# Mutating a nanobody against a cyanobacterial DUF4327 protein

The surface this nanobody covers lies in the C-terminal part of a DUF4327 domain-containing protein from Cyanophyceae. It combines short stretches of helix with the loops that follow them, and mixes aromatic side chains with many acidic ones. All structures and binding effects described here come from calculation, not from experiment.

Target sequence: MTQQVIHPMVKLQRNVQSLVDSQIIKPTDSIWKIALLYGDEWQHWKRELADFGFTMQDPVKELLAVEGWDEE

Starting nanobody (VHH): QVQLVESGGGLVQAGGSLRLSCAASGSVFRLGKMGWYRQAPGKQREVVATSIRVGPPTYADSVKGRFTISRDNDKNTVDLQMNNLKPEDTADYYCRARILRPTRRIGTYWGQGTQVTVSS

Numbering runs sequentially along each chain and follows no antibody scheme. At the start, the binder's CDR1 and CDR2 lie along target residues D51 to T55, and its R30 reaches the target's D58 and E62. CDR3 runs beside the target's acidic tail, forming backbone hydrogen bonds between E67 and E71. All mutations are in the binder, and each variant is built on and compared with the reference, meaning the best design so far.

## T103R and T108R

With T103R and T108R, the binder is predicted to grip the target less well. Both CDR3 threonines sit at the fringe of the interface, T103 near the target's E67 and T108 near its D70, E71 and E72. Arginine might seem to suit such acidic neighbours, but the variant cannot be placed reliably on the target, so contacts offer no explanation. Both threonines stay.

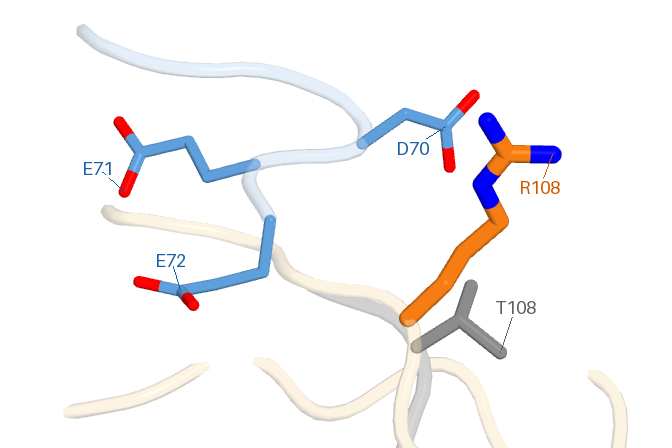
T108R beside target D70, E71 and E72, with the old side chain gray, the new one orange and target residues blue, as in all close-ups. The close-ups each come from a single predicted structure, whose polar contacts are dashed; the text follows the consensus of the predictions, so the two can differ.

## K33L and R98M

The variant carrying K33L and R98M is expected to bind less strongly than the reference. In CDR1, leucine keeps the lysine's contact and backbone hydrogen bond with target D51. In CDR3, methionine still lies against target F52 and adds D51, but cannot form the arginine's salt bridge with target D70. That lost charge pair is the likelier cause, though the mutations are not separated. Neither is kept.

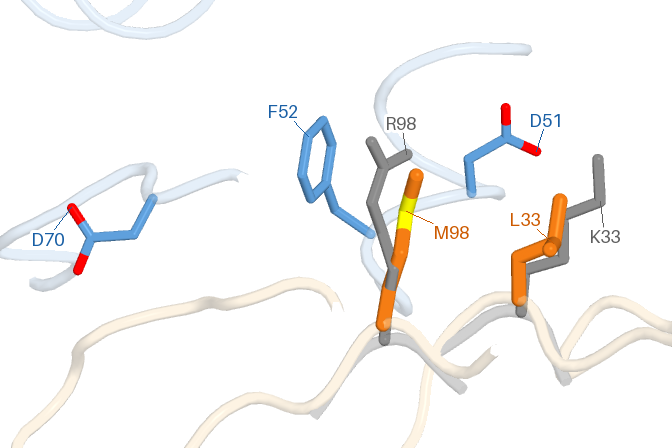
R98M and K33L with target D51, F52 and D70.

## R53V and R104L

If R53V and R104L are tested together, they should come out ahead of the reference in predicted binding. In CDR2, valine gives up a hydrogen bond to the backbone of target G53 but nestles against A50, G53 and T55. The binder's R30 now donates a hydrogen bond to that backbone and also touches target F54. In CDR3, leucine loses contact with target A65 while keeping the backbone bonds to E67 and G68.

Neither arginine forms a salt bridge, so smaller nonpolar residues may fit at little cost. The pair shares the credit, and this variant becomes the reference.

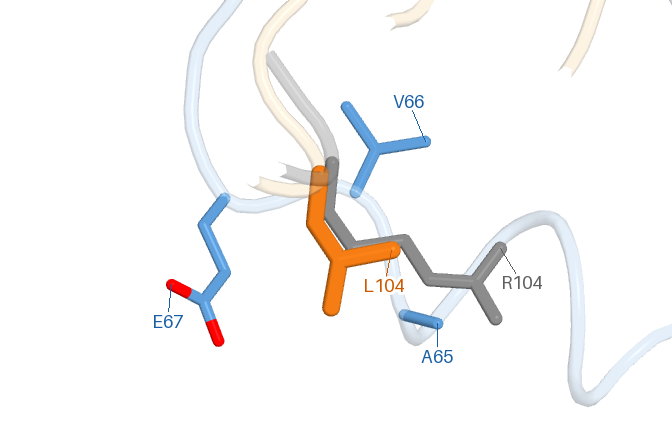
R104L with target A65, V66 and E67.

## R98Y and L104P

Introduced into CDR3, R98Y and L104P are a large predicted setback for binding. No dependable complex emerges, but chemistry suggests two problems. Tyrosine lacks the charge that pairs R98 with target D70. Proline has no amide hydrogen, which could disrupt the backbone pairing of L104 with target E67 and G68. The reference is unchanged.

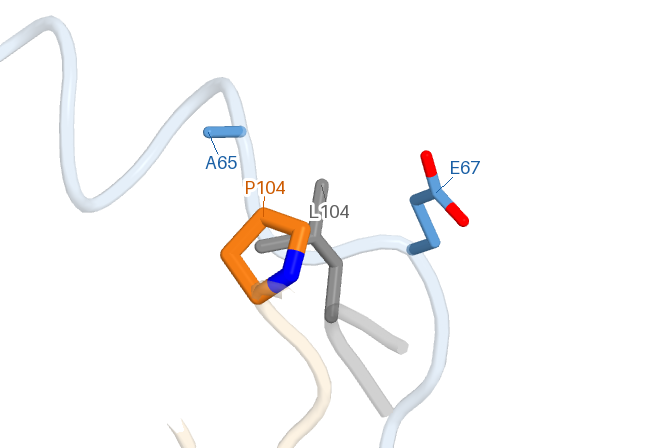
L104P with target A65 and E67.

## R105M

Modelling R105M suggests poorer binding to the target. Methionine preserves this CDR3 position's contacts with target G68 and E71 and adds one with E67, but the salt bridge to E71 disappears. Since this is the only mutation, the result suggests that charge is worth more here than extra nonpolar contact. R105 stays.

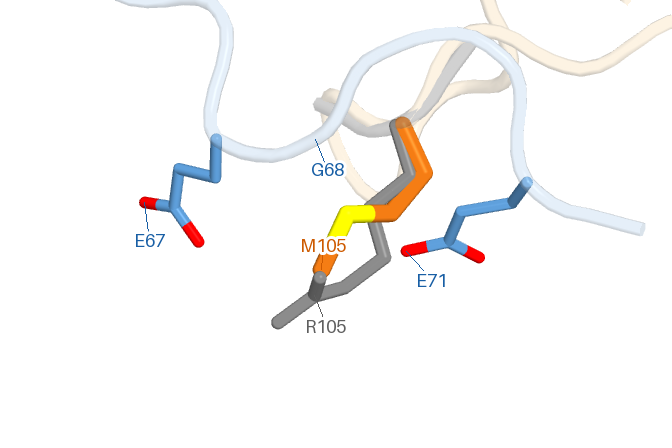
R105M with target E67, G68 and E71.

## T103S and L104T

What T103S and L104T do is sharply reduce predicted binding. Serine at binder position 103 only grazes target E67, as threonine does. Threonine at 104 gains a side-chain hydrogen bond to E67 but loses the backbone bond to target G68. Disturbed backbone pairing may outweigh the new polar contact, although the serine could contribute too. Both are dropped.

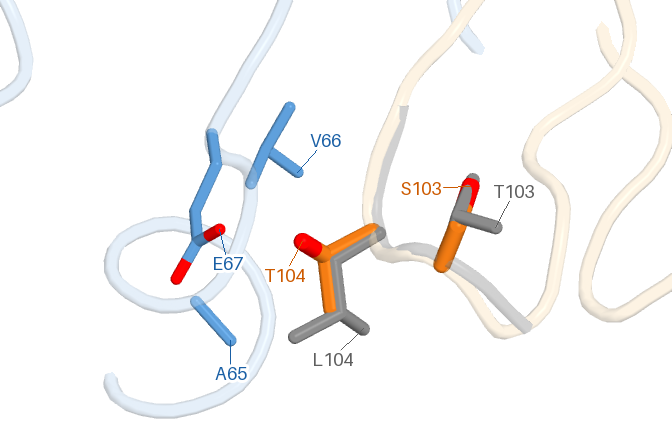
L104T and T103S with target A65, V66 and E67.

## L31A

With L31A, the modelled grip on the target is far weaker. This CDR1 leucine has only a glancing contact with target G53, and the alanine variant yields no trustworthy complex. Direct contacts do not explain so large a loss. The leucine, which stays, may support the shape of the loop that carries the binder's R30.

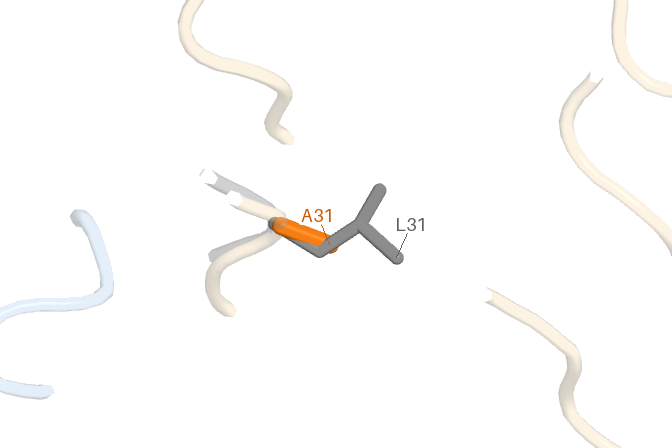
L31A, with no target residue close enough to be drawn.

## T108N

The T108N variant is predicted to bind more strongly than the reference. By this stage, threonine at this CDR3 position has a backbone hydrogen bond with target E71. Asparagine keeps it and adds side-chain bonds to target D70 and the E71 backbone. Its amide reaches farther than threonine's hydroxyl, which plausibly suits a tail rich in hydrogen-bond acceptors. T108N joins the reference.

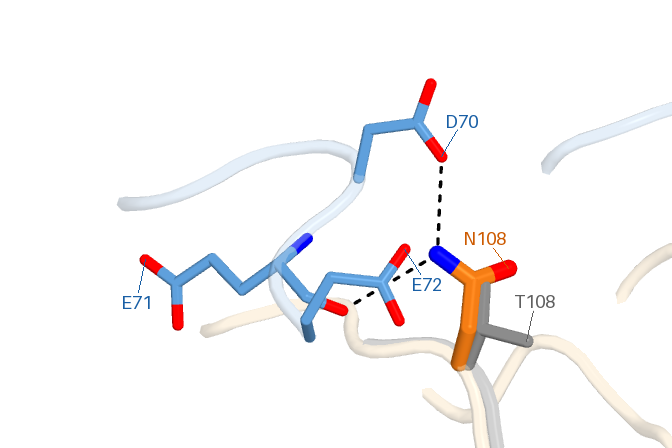
T108N with target D70, E71 and E72.

## G107L and N108T

G107L with N108T should come out far behind the reference in computed binding. Leucine at 107 rests against target E71, which glycine hardly reaches, while the binder's R105 loses its close packing with that residue. Returning to threonine at 108 removes that position's hydrogen bonds to target D70 and E71. The reversal probably explains some of the loss, and leucine may also crowd the tail. Neither is kept.

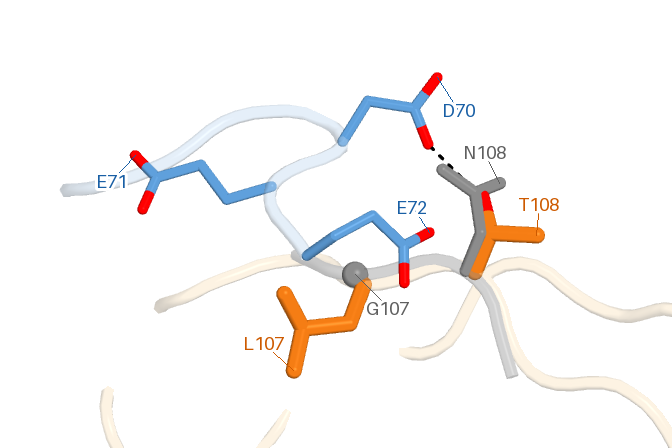
N108T and G107L with target D70, E71 and E72.

## R105D

R105D is a severe setback for predicted binding. The binder's arginine forms a salt bridge with target E71 and, in the current reference, a hydrogen bond to the E67 backbone. The aspartate variant has no reliable placement, and repulsion from these glutamates is a likely reason. That fits R105M, where removing the charge costs less than reversing it does here. R105 remains.

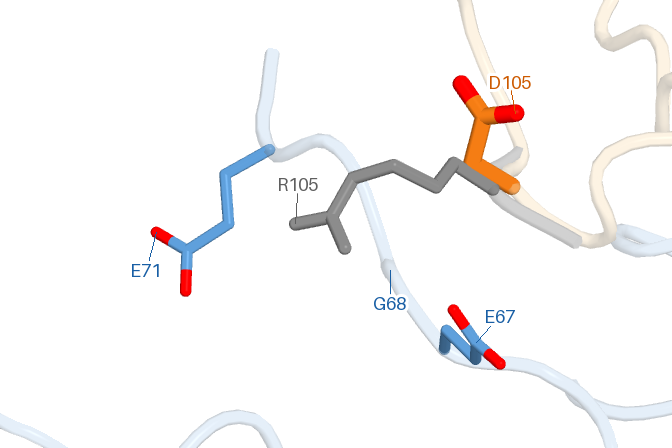
R105D with target E67, G68 and E71.

## G32H

Modelling G32H points to much poorer binding. This CDR1 glycine sits just off target D51, F52 and G53, and the histidine variant gives no credible complex. There may be no room for a ring so near the target's backbone, or the loop may need glycine's flexibility. G32 stays.

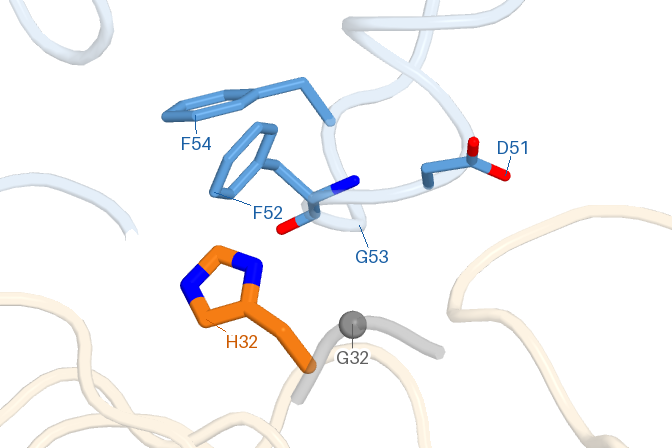
G32H with target D51, F52, G53 and F54.

## R30W

R30W greatly reduces predicted binding. In CDR1, the arginine lies along target G53 and F54, hydrogen-bonds to the G53 backbone and forms salt bridges with D58 and E62. The position of the tryptophan variant on the target is uncertain, but a bulky neutral ring cannot replace those charge pairs and may fit poorly. The mutation is dropped.

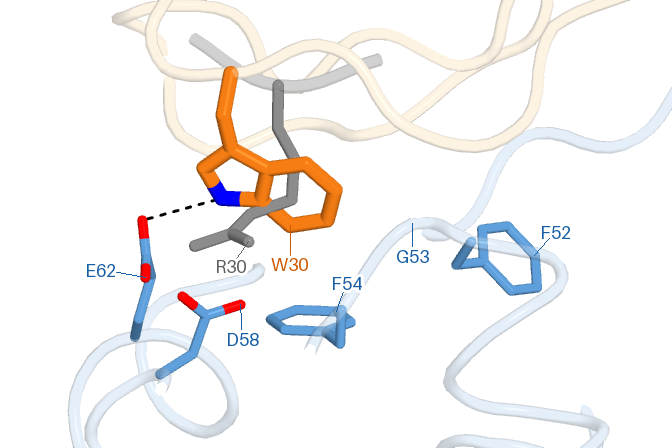
R30W with target F52, G53, F54, D58 and E62.

## L104M and I106W

With L104M and I106W, the binder is expected to hold the target much less well. Methionine shifts its contact from target E67 to A65 and has backbone bonds to E67 and G68. Tryptophan keeps isoleucine's backbone bonds and its contacts with target F52, V66 and W69, and also reaches F54.

Elsewhere, the binder's R105 gains contact with target E67, but V53 loses target T55 and N108 loses its side-chain bond to the E71 backbone. The large indole may shift the binder, though these changes do not clearly explain the size of the loss. Neither mutation is kept.

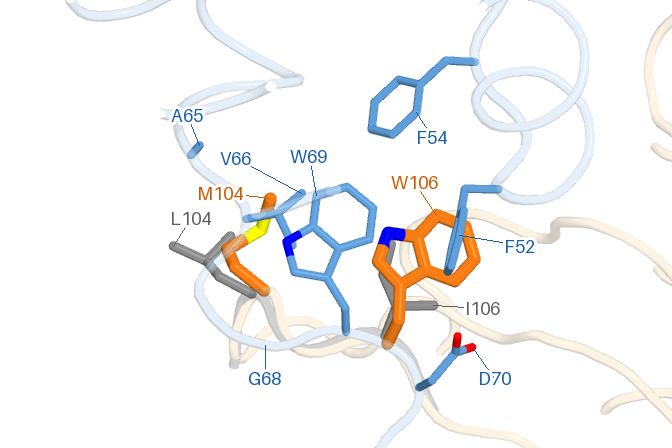
I106W and L104M with target F52, F54, A65, V66, G68, W69 and D70.

## G32T and I106P

The variant with G32T and I106P is predicted to bind far less strongly than the reference, and no convincing complex is found. Threonine adds bulk at a CDR1 position where histidine also fares badly. Proline in CDR3 removes an amide hydrogen from a residue whose backbone pairs with target G68, D70 and E71, and probably fills the patch at F52, V66 and W69 less well. Either could be responsible, and both are dropped.

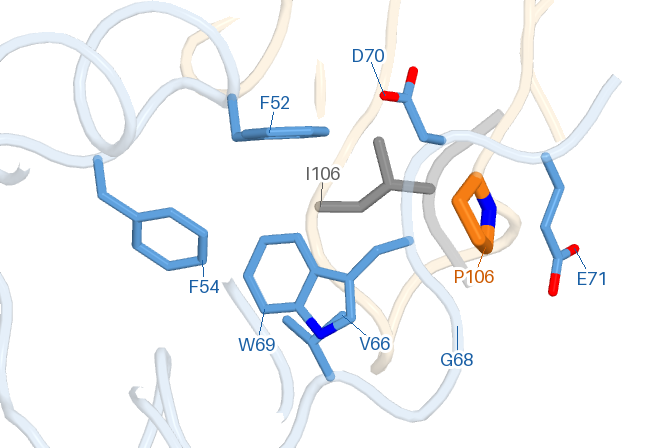
I106P, with the variant laid onto the earlier design's pose, beside target F52, F54, V66, G68, W69, D70 and E71.

## I52A and I106F

I52A with I106F should come out ahead of the reference in modelled binding. In CDR2, alanine touches target A50 where isoleucine touches D51, and the neighbouring binder residue V53 gains a backbone bond with A50. In CDR3, phenylalanine contacts target F52, V66 and W69 and extends to F54, though the backbone bond to D70 is lost.

The binder's R98 gains a hydrogen bond to the target's D51 backbone and L100 meets target V66, while N108 loses its side-chain bonds. A smaller residue may let CDR2 settle closer as the phenyl ring fills the hydrophobic patch, but neither mutation is isolated. Both enter the reference.

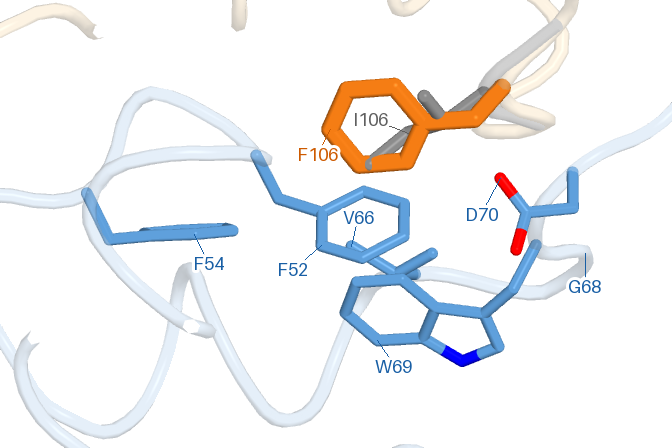
I106F with target F52, F54, V66, G68, W69 and D70.

## R98Y and L100M

Introduced together in CDR3, R98Y and L100M are a major predicted setback. In the reference, R98 engages target D51, F52 and D70, and L100 leans on target V66. The variant cannot be positioned with any certainty. Every replacement of R98 removes the charge facing D70 and accompanies a loss, which implicates that salt bridge, although each comes with a second mutation. Both residues stay.

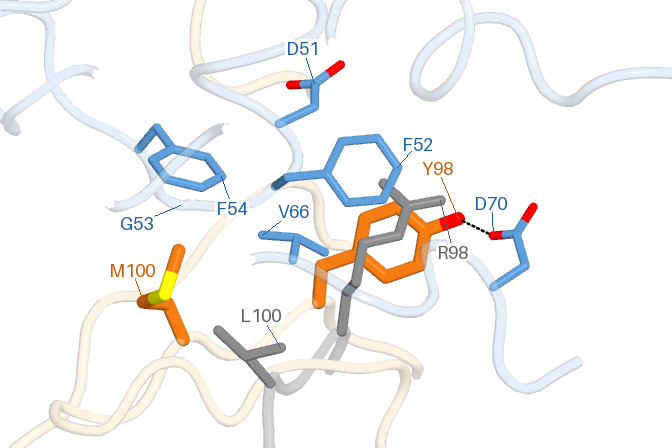
R98Y and L100M with target D51, F52, G53, F54, V66 and D70.

## R30L

Modelling R30L suggests weaker binding. Leucine still touches target G53 and F54, but loses the salt bridges to D58 and E62 and the hydrogen bond to the G53 backbone. The binder's R98 also loses its bond to the target's D51 backbone. As with tryptophan, nonpolar bulk seems a poor substitute for arginine's charged tip. R30 is retained.

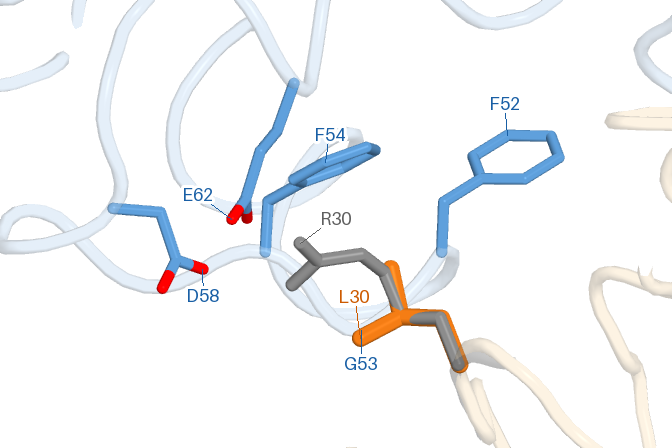
R30L with target F52, G53, F54, D58 and E62.

## R30K and A52N

What R30K and A52N do is lower predicted binding. Lysine keeps the salt bridges with target D58 and E62 but not the hydrogen bond to the G53 backbone. Asparagine in CDR2 adds a hydrogen bond to target D51, and the binder's N108 regains one to target D70, but V53 loses its backbone bond with target A50. The lost bonds to the target's backbone may matter more than those gained to side chains. Neither mutation can be singled out, and neither is kept.

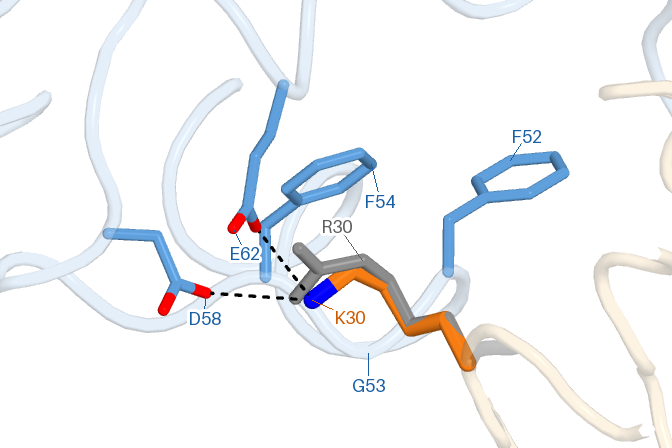
R30K with target F52, G53, F54, D58 and E62.

## The overall best design

The best design carries I52A, R53V, R104L, I106F and T108N. It is predicted to bind far better than the starting nanobody, and its interface is modelled with confidence.

Final sequence: QVQLVESGGGLVQAGGSLRLSCAASGSVFRLGKMGWYRQAPGKQREVVATSAVVGPPTYADSVKGRFTISRDNDKNTVDLQMNNLKPEDTADYYCRARILRPTLRFGNYWGQGTQVTVSS

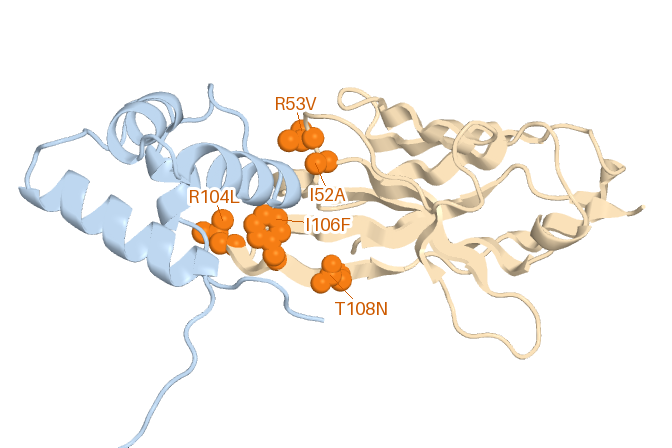
The whole final complex, with the target pale blue, the binder pale orange and side chains that differ from the start as orange spheres.

## What this target wants

The predictions favor positive charge where it meets a specific acidic partner: binder R30 with target D58 and E62, R105 with E71 and, less directly supported, R98 with D70. Arginine is not favored everywhere, since the better designs carry valine at 53 and leucine at 104.

They also favor a hydrophobic anchor at binder position 106, among target F52, F54, V66 and W69. Phenylalanine serves there in the best design, alongside small nonpolar residues at binder positions 52 and 53 that lie close to target A50. Backbone pairing holds the rest together, from binder K33 to target D51 and from L104, F106 and N108 to the target's tail. Asparagine is preferred to threonine at 108, although its side-chain bonds do not persist in the final model.

The predictions argue against neutral or acidic replacements for the salt-bridging arginines, shortening binder L31, and adding bulk at G32. On evidence from paired mutations only, they also discourage proline at 104 or 106, threonine at 104, tryptophan at 106 and leucine in place of G107.